Binding the acyl carrier-related protein of *Clostridioides difficile*: a nanobody walk-through

A leucine on an N-terminal helix of this target is the most distinctive feature of the site: a greasy side chain among acidic neighbors, mostly glutamates. A binder here had to cover the leucine and also answer the charges around it. The target is the peptide maturation system acyl carrier-related protein from *Clostridioides difficile*, and the binder is a nanobody, a single antibody domain that makes contact mainly through three loops, CDR1 to CDR3. All structures and binding effects described here were computed, and none was measured in an experiment. Residues are numbered sequentially along each chain as shown.

Target: MNYTEKELLLENIFFDVTGINFNKNNNLKKELFFSPSLHIQPRELLLVFCEVIENFNIKIPEEKLLNRQFTSFDNVLKIINMV

Starting nanobody: QVQLQESGGGLVQPGGSLRLSCAASGSFFSNNIMGWYRQTPGNQRELVATIAINGDTKYADSLKGRFTISRENAENTVYLQMNSLKPEDTAIYYCKYITHRRGTPYRDYWGQGTQVTVSS

Computed backbone of the complex, before any changes:
Amino acid sequence: MNYTEKELLLENIFFDVTGINFNKNNNLKKELFFSPSLHIQPRELLLVFCEVIENFNIKIPEEKLLNRQFTSFDNVLKIINMV
Amino acid sequence: QVQLQESGGGLVQPGGSLRLSCAASGSFFSNNIMGWYRQTPGNQRELVATIAINGDTKYADSLKGRFTISRENAENTVYLQMNSLKPEDTAIYYCKYITHRRGTPYRDYWGQGTQVTVSS
Repeated sequence: MNYTEKELLLENIFFDVTGINFNKNNNLKKELFFSPSLHIQPRELLLVFCEVIENFNIKIPEEKLLNRQFTSFDNVLKIINMV
Repeated sequence: QVQLQESGGGLVQPGGSLRLSCAASGSFFSNNIMGWYRQTPGNQRELVATIAINGDTKYADSLKGRFTISRENAENTVYLQMNSLKPEDTAIYYCKYITHRRGTPYRDYWGQGTQVTVSS
């Protein structure tokens, strides 16, 4: 899957789970998920995490990855594109 | 499970326009991504544009402004409007369909391709 398709799929996952349209709001992609600008709920973030792991066949590091790396849209996309 | 049929390719002069269509048939997926790739002999397929079911789009940077992707969800069809065509746009254009379902890995399907030739 091409980088551009990965980004669009991630945008679609977040839209489906949270209702936030990162495709139309690129300025939000660097914002922390729990920040005032996003207010993503922990349950929503967990669902997104599960979808990302399954769709992109990511080997799951420990839960600390979720707490340390799964912090913004841009950080998640970086994980998806890493080997 | 999904079959893709491209159409609308052909011969066009430089500066001309073409509209490609790709109809998806077979299994329906309520959440999907469609797109266009192109390939020249001896090279890898390159992304042209992609569009999600909600209408959100992305383009290859080099093609932004000349090409427009759109879709008609009622007909399960994606379009590529190509304007200001150049000889370097000559390629086989492939339709791609990506399924996305909660709880499953994505799957992709490819069309057979349609030839676009830009020549005097």

The leucine is target Leu8. In the starting model, binder residues Ile33 (CDR1), Thr50, Ala52 and Lys58 (CDR2) all packed against it. Lys58 also formed salt bridges with target Glu7 and Glu11, and Lys96 (CDR3) formed one with target Glu5. At the edge of the site, Asp56 (CDR2) faced target Asn21, Asn23 and Lys24. Each mutant below was built on the incumbent, the best design up to that point.

1. The first mutant paired two neighboring CDR2 changes, D56E and T57M, and came with a predicted loss. In the incumbent, Asp56 hydrogen-bonded to target Asn21, packed on Asn23 and formed a salt bridge with Lys24, while the backbone of Thr57 hydrogen-bonded to Asn23. Glu56 kept the Asn23 contact and reached Leu8, but lost the other two partners; Met57 held nothing steadily. Glutamate has the same charge as aspartate but is longer, and it probably suffered from sitting near the target's like-charged Glu11. The pair leaves each change's share unknown.

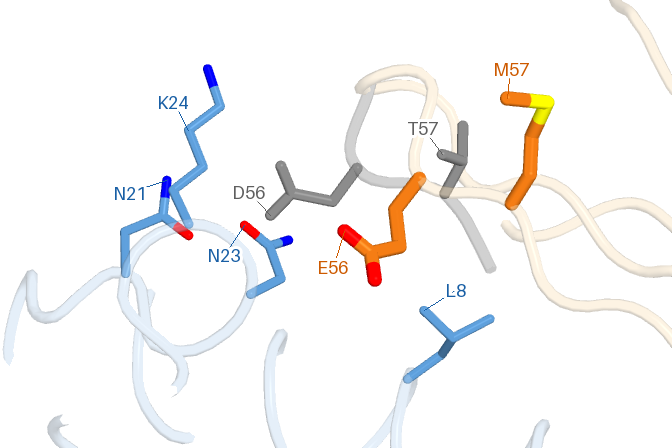
D56E and T57M, with the old side chains in gray, the new ones in orange and target residues Leu8, Asn21, Asn23 and Lys24 in blue. Each close-up shows one of several predicted models, with close polar atoms joined by dashes; some don't hold up in repeat predictions, and the text doesn't count them.

2. Next came two CDR3 changes, K96M and T104R, and together they were strongly disfavored by the calculation. Lys96 had packed on target Glu5 and paired with its charge; Thr104 had only grazed Glu54 and Asn55. The mutant's modelled placement was too uncertain for its new contacts to be read. Methionine carries no charge to offer Glu5, a likely part of the problem, though the pair cannot settle it.

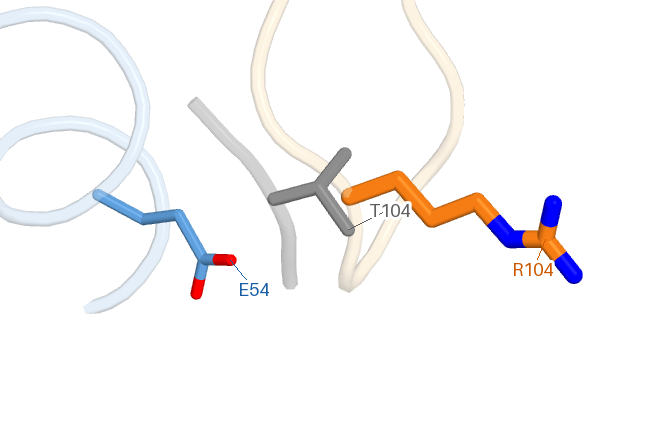
T104R, shown with target residue Glu54.

3. D56P in CDR2 was combined with K96R in CDR3, and predicted affinity was much lower. The changes touched two charged contacts at once: Asp56 with target Lys24, and Lys96 with target Glu5. Proline cannot replace aspartate's charge, whereas arginine keeps lysine's positive one. Again the model gave no dependable placement, so this mutant alone could not apportion the loss.

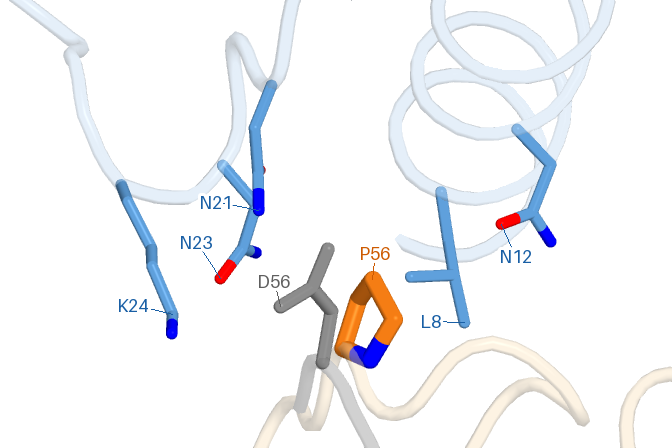
D56P, shown with target residues Leu8, Asn12, Asn21, Asn23 and Lys24.

4. D56P was then tried alone, and it too was predicted to impair binding, though less severely than the pair. Pro56 still packed on target Asn23, but the hydrogen bond to Asn21 and the salt bridge with Lys24 were gone. Tyr106 (CDR3) gained packing on Leu9, which evidently did not compensate. The likely reason is proline's lack of a charged or polar side chain. Comparison with the previous mutant suggests that K96R added to the damage there.

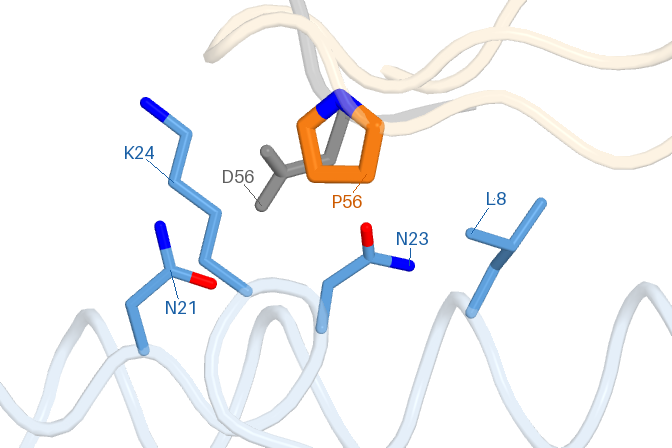
D56P alone, shown with target residues Leu8, Asn21, Asn23 and Lys24.

5. K96D reversed the charge at a single CDR3 position and was predicted to be highly deleterious. In the incumbent, Lys96 packed on target Glu5 and formed a salt bridge with it. No trustworthy pose emerged for the mutant, but an aspartate there would place negative charge opposite negative charge, so repulsion is the probable cause.

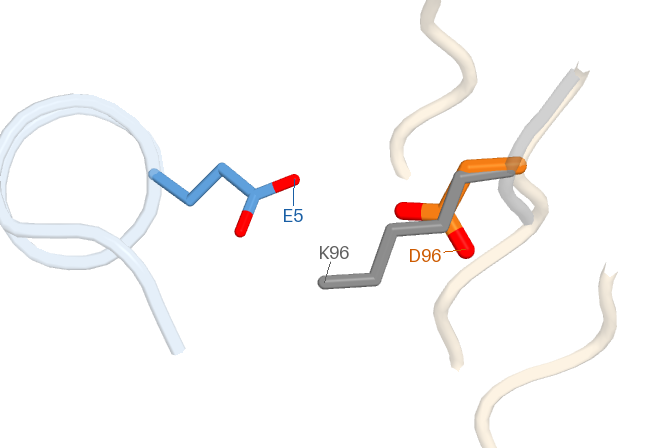
K96D, laid onto the earlier design's pose, with target residue Glu5.

6. N54D, in CDR2, brought another predicted loss, of moderate size. Asn54 had made only slight contact with target Phe15 and Asn21, and Asp54 did little more, brushing Asn21 and Lys24. The larger differences were nearby: Asp56 switched its hydrogen bond from Asn21 to Asn23, Ile33 lost its packing on Leu9, and Ala52 lost its packing on Leu8. Tyr106 gained Leu9. The lost packing on the two leucines may account for the result.

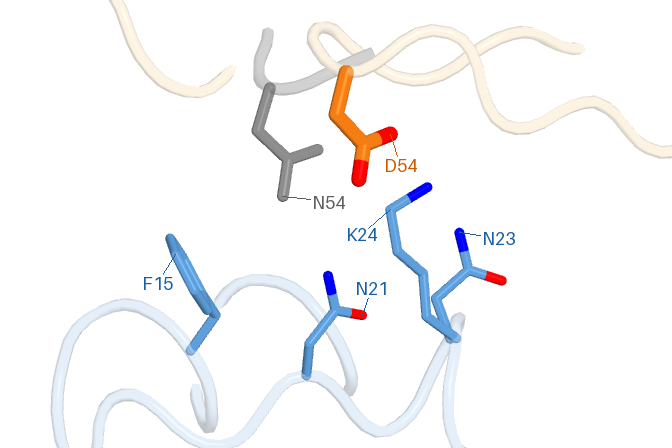
N54D, shown with target residues Phe15, Asn21, Asn23 and Lys24.

7. G103T, in CDR3, was predicted to improve binding, and this mutant became the new incumbent. The backbone of Gly103 had hydrogen-bonded to target Glu51, while Thr103 had no steady contact with the target at all. Elsewhere, the framework residue Tyr37 gained a hydrogen bond to Asn2, and His100 lost its packing on Ile13. That is one contact gained against two lost, so the contacts do not clearly explain the gain.

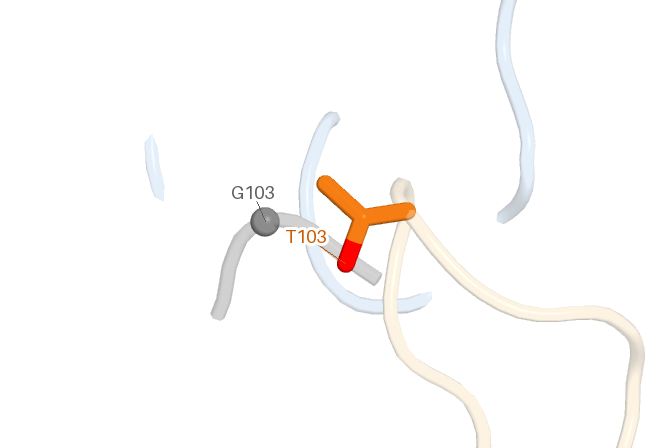
G103T, with the old binder laid onto the new pose and no target residue close enough to be drawn.

8. D56T returned to the CDR2 aspartate, and predicted affinity was far lower. Asp56 still had its hydrogen bond to target Asn21, its packing on Asn23 and its salt bridge with Lys24. The mutant's pose was too unsure to show what Thr56 did. Threonine is polar but uncharged, so it could not have kept the salt bridge, which is the simplest explanation.

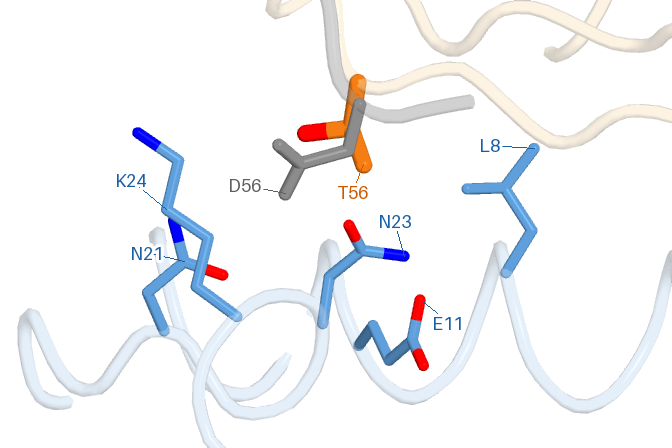
D56T, shown with target residues Leu8, Glu11, Asn21, Asn23 and Lys24.

9. I51M, also in CDR2, was heavily disfavored by the calculation. Its direct contacts hardly changed: both isoleucine and methionine only just reached target Leu8. His100 in CDR3 gained a hydrogen bond to Asn12 and lost its packing on Asn55. Nothing in these contacts accounts for so large a predicted loss.

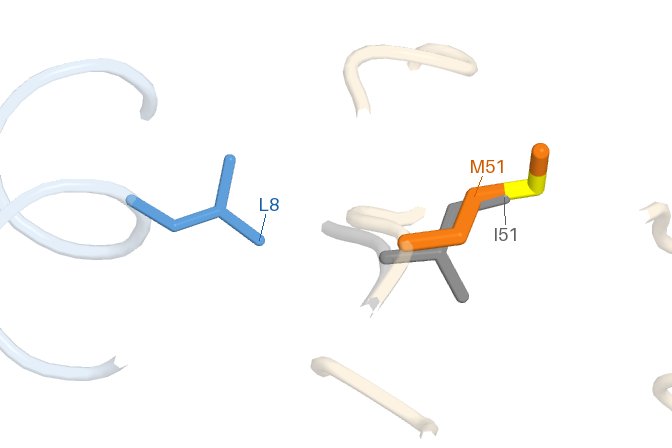
I51M, shown with target residue Leu8.

10. R102V replaced a charged CDR3 residue with a small greasy one, and it was predicted to be deleterious. Arg102 made only light contact with target Glu54 in the incumbent, and Val102 actually packed on that residue more firmly. His100 lost its packing on Asn55. Valine, being uncharged, has little to offer a glutamate, which may be why the closer contact did not help.

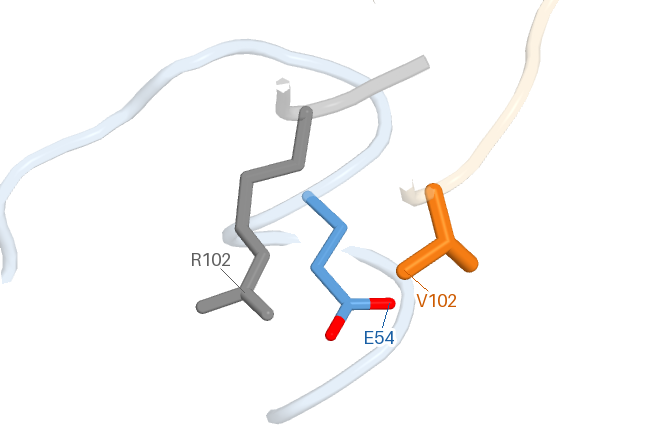
R102V, with the old binder laid onto the new pose, and target residue Glu54.

11. N31E in CDR1 and K58E in CDR2 were made together, giving a large predicted loss. Asn31 had hydrogen-bonded to target Asn12. Lys58 had packed on Thr4, Glu7 and Leu8 and paired with the charges of Glu7 and Glu11, despite the like charge of Lys29 nearby. The mutant's contacts could not be read with any confidence. Glutamate at position 58 would face two acidic residues, so repulsion probably contributed, although N31E was not tested separately.

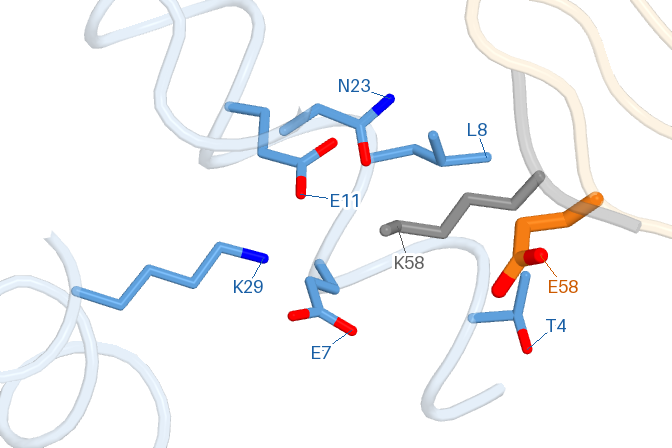
K58E, shown with target residues Thr4, Glu7, Leu8, Glu11, Asn23 and Lys29.

12. I33L in CDR1 and Y106F in CDR3 formed the next pair; predicted affinity was higher, and the mutant replaced the incumbent. Leu33 kept the same target neighbors as Ile33: Glu5, Leu8 and Leu9. Position 106 changed more. Tyr106 had packed only on Met1, whereas Phe106 packed on Met1, Leu9, Asn55 and Phe56, with a backbone-to-backbone hydrogen bond to Asn55. Phenylalanine lacks tyrosine's hydroxyl and so suits greasy surroundings. The added contacts point to position 106, but the two changes were never separated.

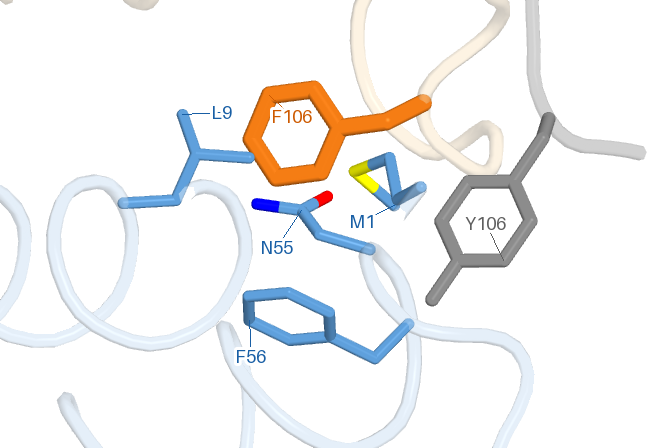
Y106F, with the old binder laid onto the new pose, and target residues Met1, Leu9, Asn55 and Phe56.

13. D56R reversed the charge at the CDR2 aspartate, with a large predicted loss. Arg56 packed on target Glu11 and Asn23 and hydrogen-bonded to Asn12, but the links to Asn21 and Lys24 disappeared. Asn31 gained packing on Asn12, while Leu47 let go of Thr4, and Ala52 let go of Leu8 and Asn12. A positive side chain cannot pair with Lys24, which probably outweighed the new contacts.

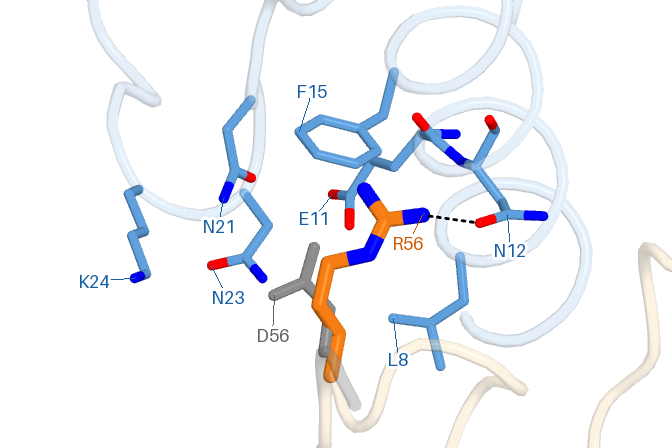
D56R, shown with target residues Leu8, Glu11, Asn12, Phe15, Asn21, Asn23 and Lys24.

14. L33F, in CDR1, was predicted to impair binding severely. Phe33 kept target Leu8 and Leu9 and added Asn12, but gave up Glu5. His100 gained Leu9, and Arg102 gained a salt bridge with Glu51. Against that, Ala52 lost Asn12, Asn54 lost Phe15 and Ile98 lost Met1. Phenylalanine is bulkier than leucine, and its size may have disturbed the surrounding fit.

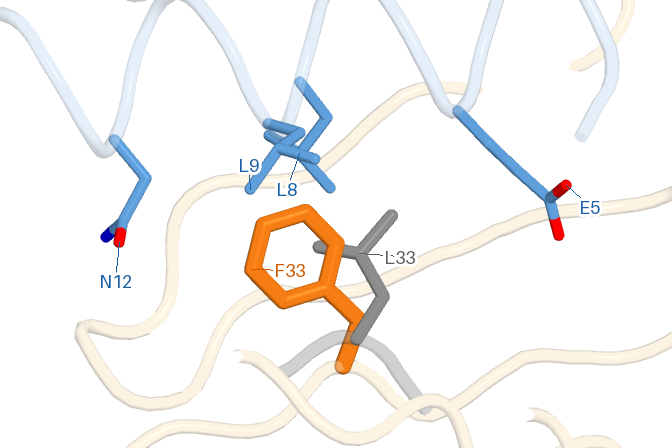
L33F, shown with target residues Glu5, Leu8, Leu9 and Asn12.

15. D56R appeared again, this time with F106L in CDR3, and the pair was strongly disfavored. The incumbent's Asp56 contacts and the broad packing of Phe106 on target Met1, Leu9, Asn55 and Phe56 were both at stake, and the resulting pose was unreliable. Because D56R alone had already brought a large predicted loss, this mutant says little about leucine at position 106.

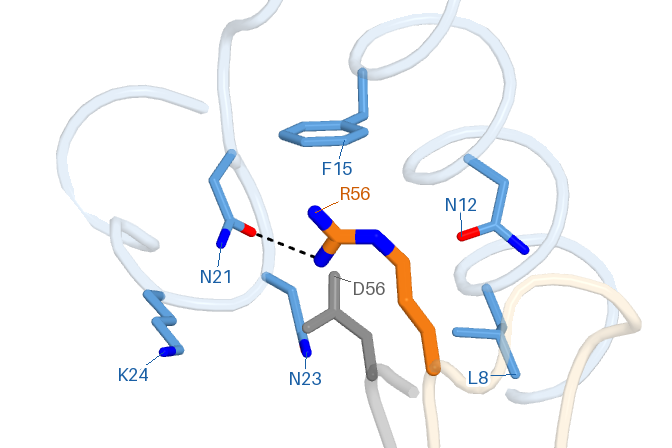
D56R, shown with target residues Leu8, Asn12, Phe15, Asn21, Asn23 and Lys24.

16. T50Y put a large aromatic residue in CDR2, and it was predicted to be very harmful. Thr50 had packed neatly on target Leu8. The model could not place the mutant convincingly, but tyrosine is far bigger than threonine, so crowding at the center of the site is a reasonable inference.

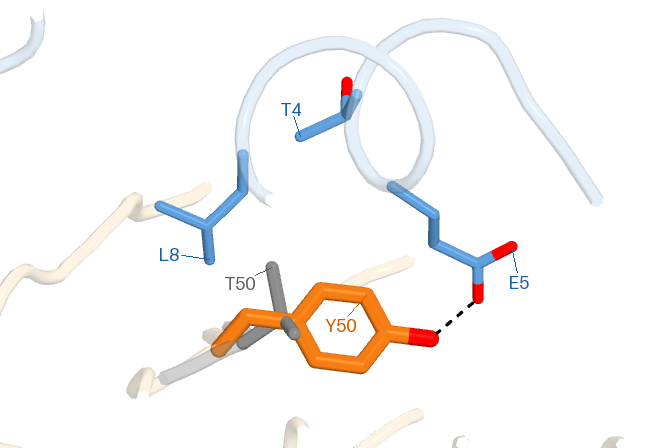
T50Y, shown with target residues Thr4, Glu5 and Leu8.

17. I51L, a subtle CDR2 change, nonetheless carried a large predicted loss. Ile51 had made only faint contact with target Leu8, and the mutant had no dependable pose to compare. Leucine is as greasy as isoleucine and equal in size, so side-chain shape may matter here, as it may have for methionine. The contacts themselves offer no explanation.

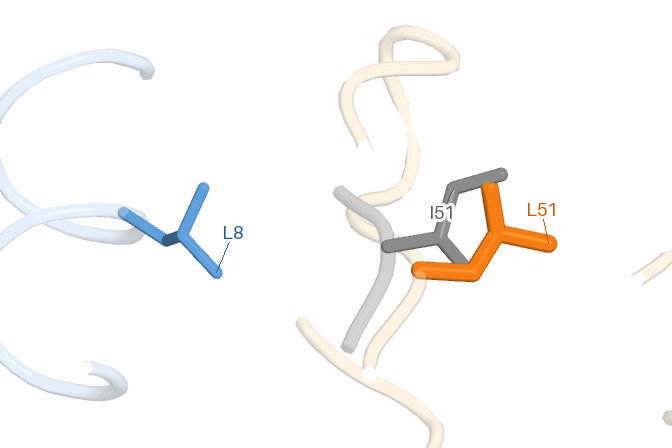
I51L, shown with target residue Leu8.

18. L33V in CDR1 was joined to K58E in CDR2, and predicted affinity fell sharply. Leu33 had packed on target Glu5, Leu8 and Leu9, and Lys58 had held its salt bridges with Glu7 and Glu11. No reliable contacts could be read for the mutant. Placing glutamate near those two acids again probably caused repulsion; the smaller valine may have cost some packing, but its share is unknown.

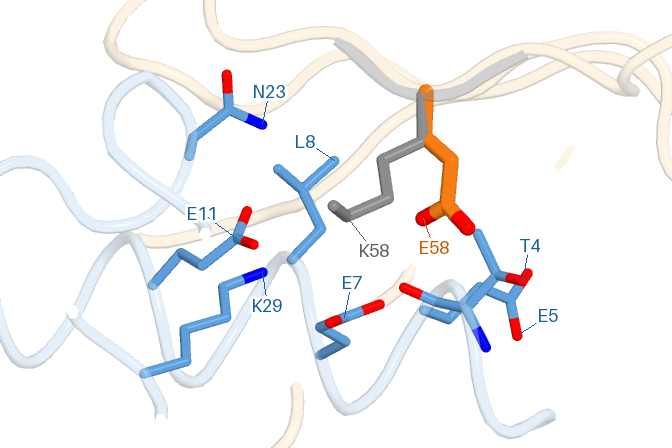
K58E, laid onto the earlier design's pose, with target residues Thr4, Glu5, Glu7, Leu8, Glu11, Asn23 and Lys29.

The incumbent from the twelfth mutant therefore stood as the overall best. It differed from the starting nanobody by I33L, G103T and Y106F, and its predicted affinity was far higher.

Best design: QVQLQESGGGLVQPGGSLRLSCAASGSFFSNNLMGWYRQTPGNQRELVATIAINGDTKYADSLKGRFTISRENAENTVYLQMNSLKPEDTAIYYCKYITHRRTTPFRDYWGQGTQVTVSS

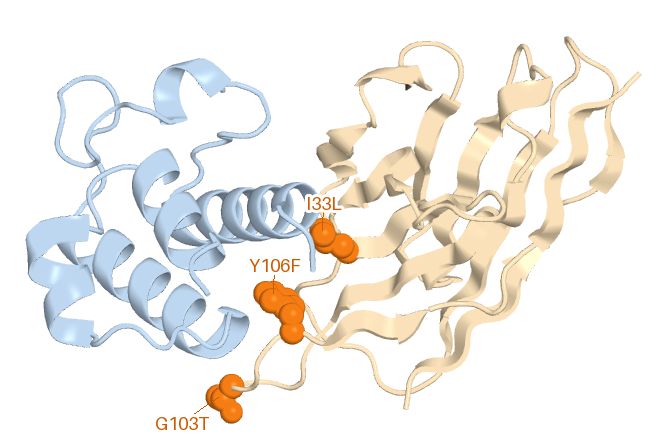
The whole final complex, with the target in pale blue, the binder in pale orange and the side chains that differ from the start as orange spheres.

What this target wants from a binder, according to the predictions, is a greasy center ringed by matched charges. Around target Leu8 and Leu9, they favor leucine at position 33 and a small residue, threonine, at 50. Phenylalanine at 33 and tyrosine at 50 were both strongly disfavored. Isoleucine is preferred at 51, for reasons the contacts do not show. Phenylalanine at 106 covers Met1, Leu9 and Phe56 well, though its benefit was seen only together with I33L.

The charged positions tolerated little. Position 96 calls for lysine opposite Glu5: aspartate failed alone in the predictions, and methionine and arginine failed in pairs. Position 58 also favors lysine, facing Glu7 and Glu11, though glutamate there was tried only in pairs. Position 56 needs aspartate, which reaches both Asn21 and Lys24; proline, threonine and arginine each lost predicted affinity, as did glutamate alongside T57M. Asparagine at 54 and arginine at 102 were better kept than changed to aspartate and valine, respectively. Threonine at 103 helped without touching the target, a reminder that contacts alone do not explain every prediction. Above all, the predictions advise against placing acids opposite the target's glutamates or a positive charge beside Lys24.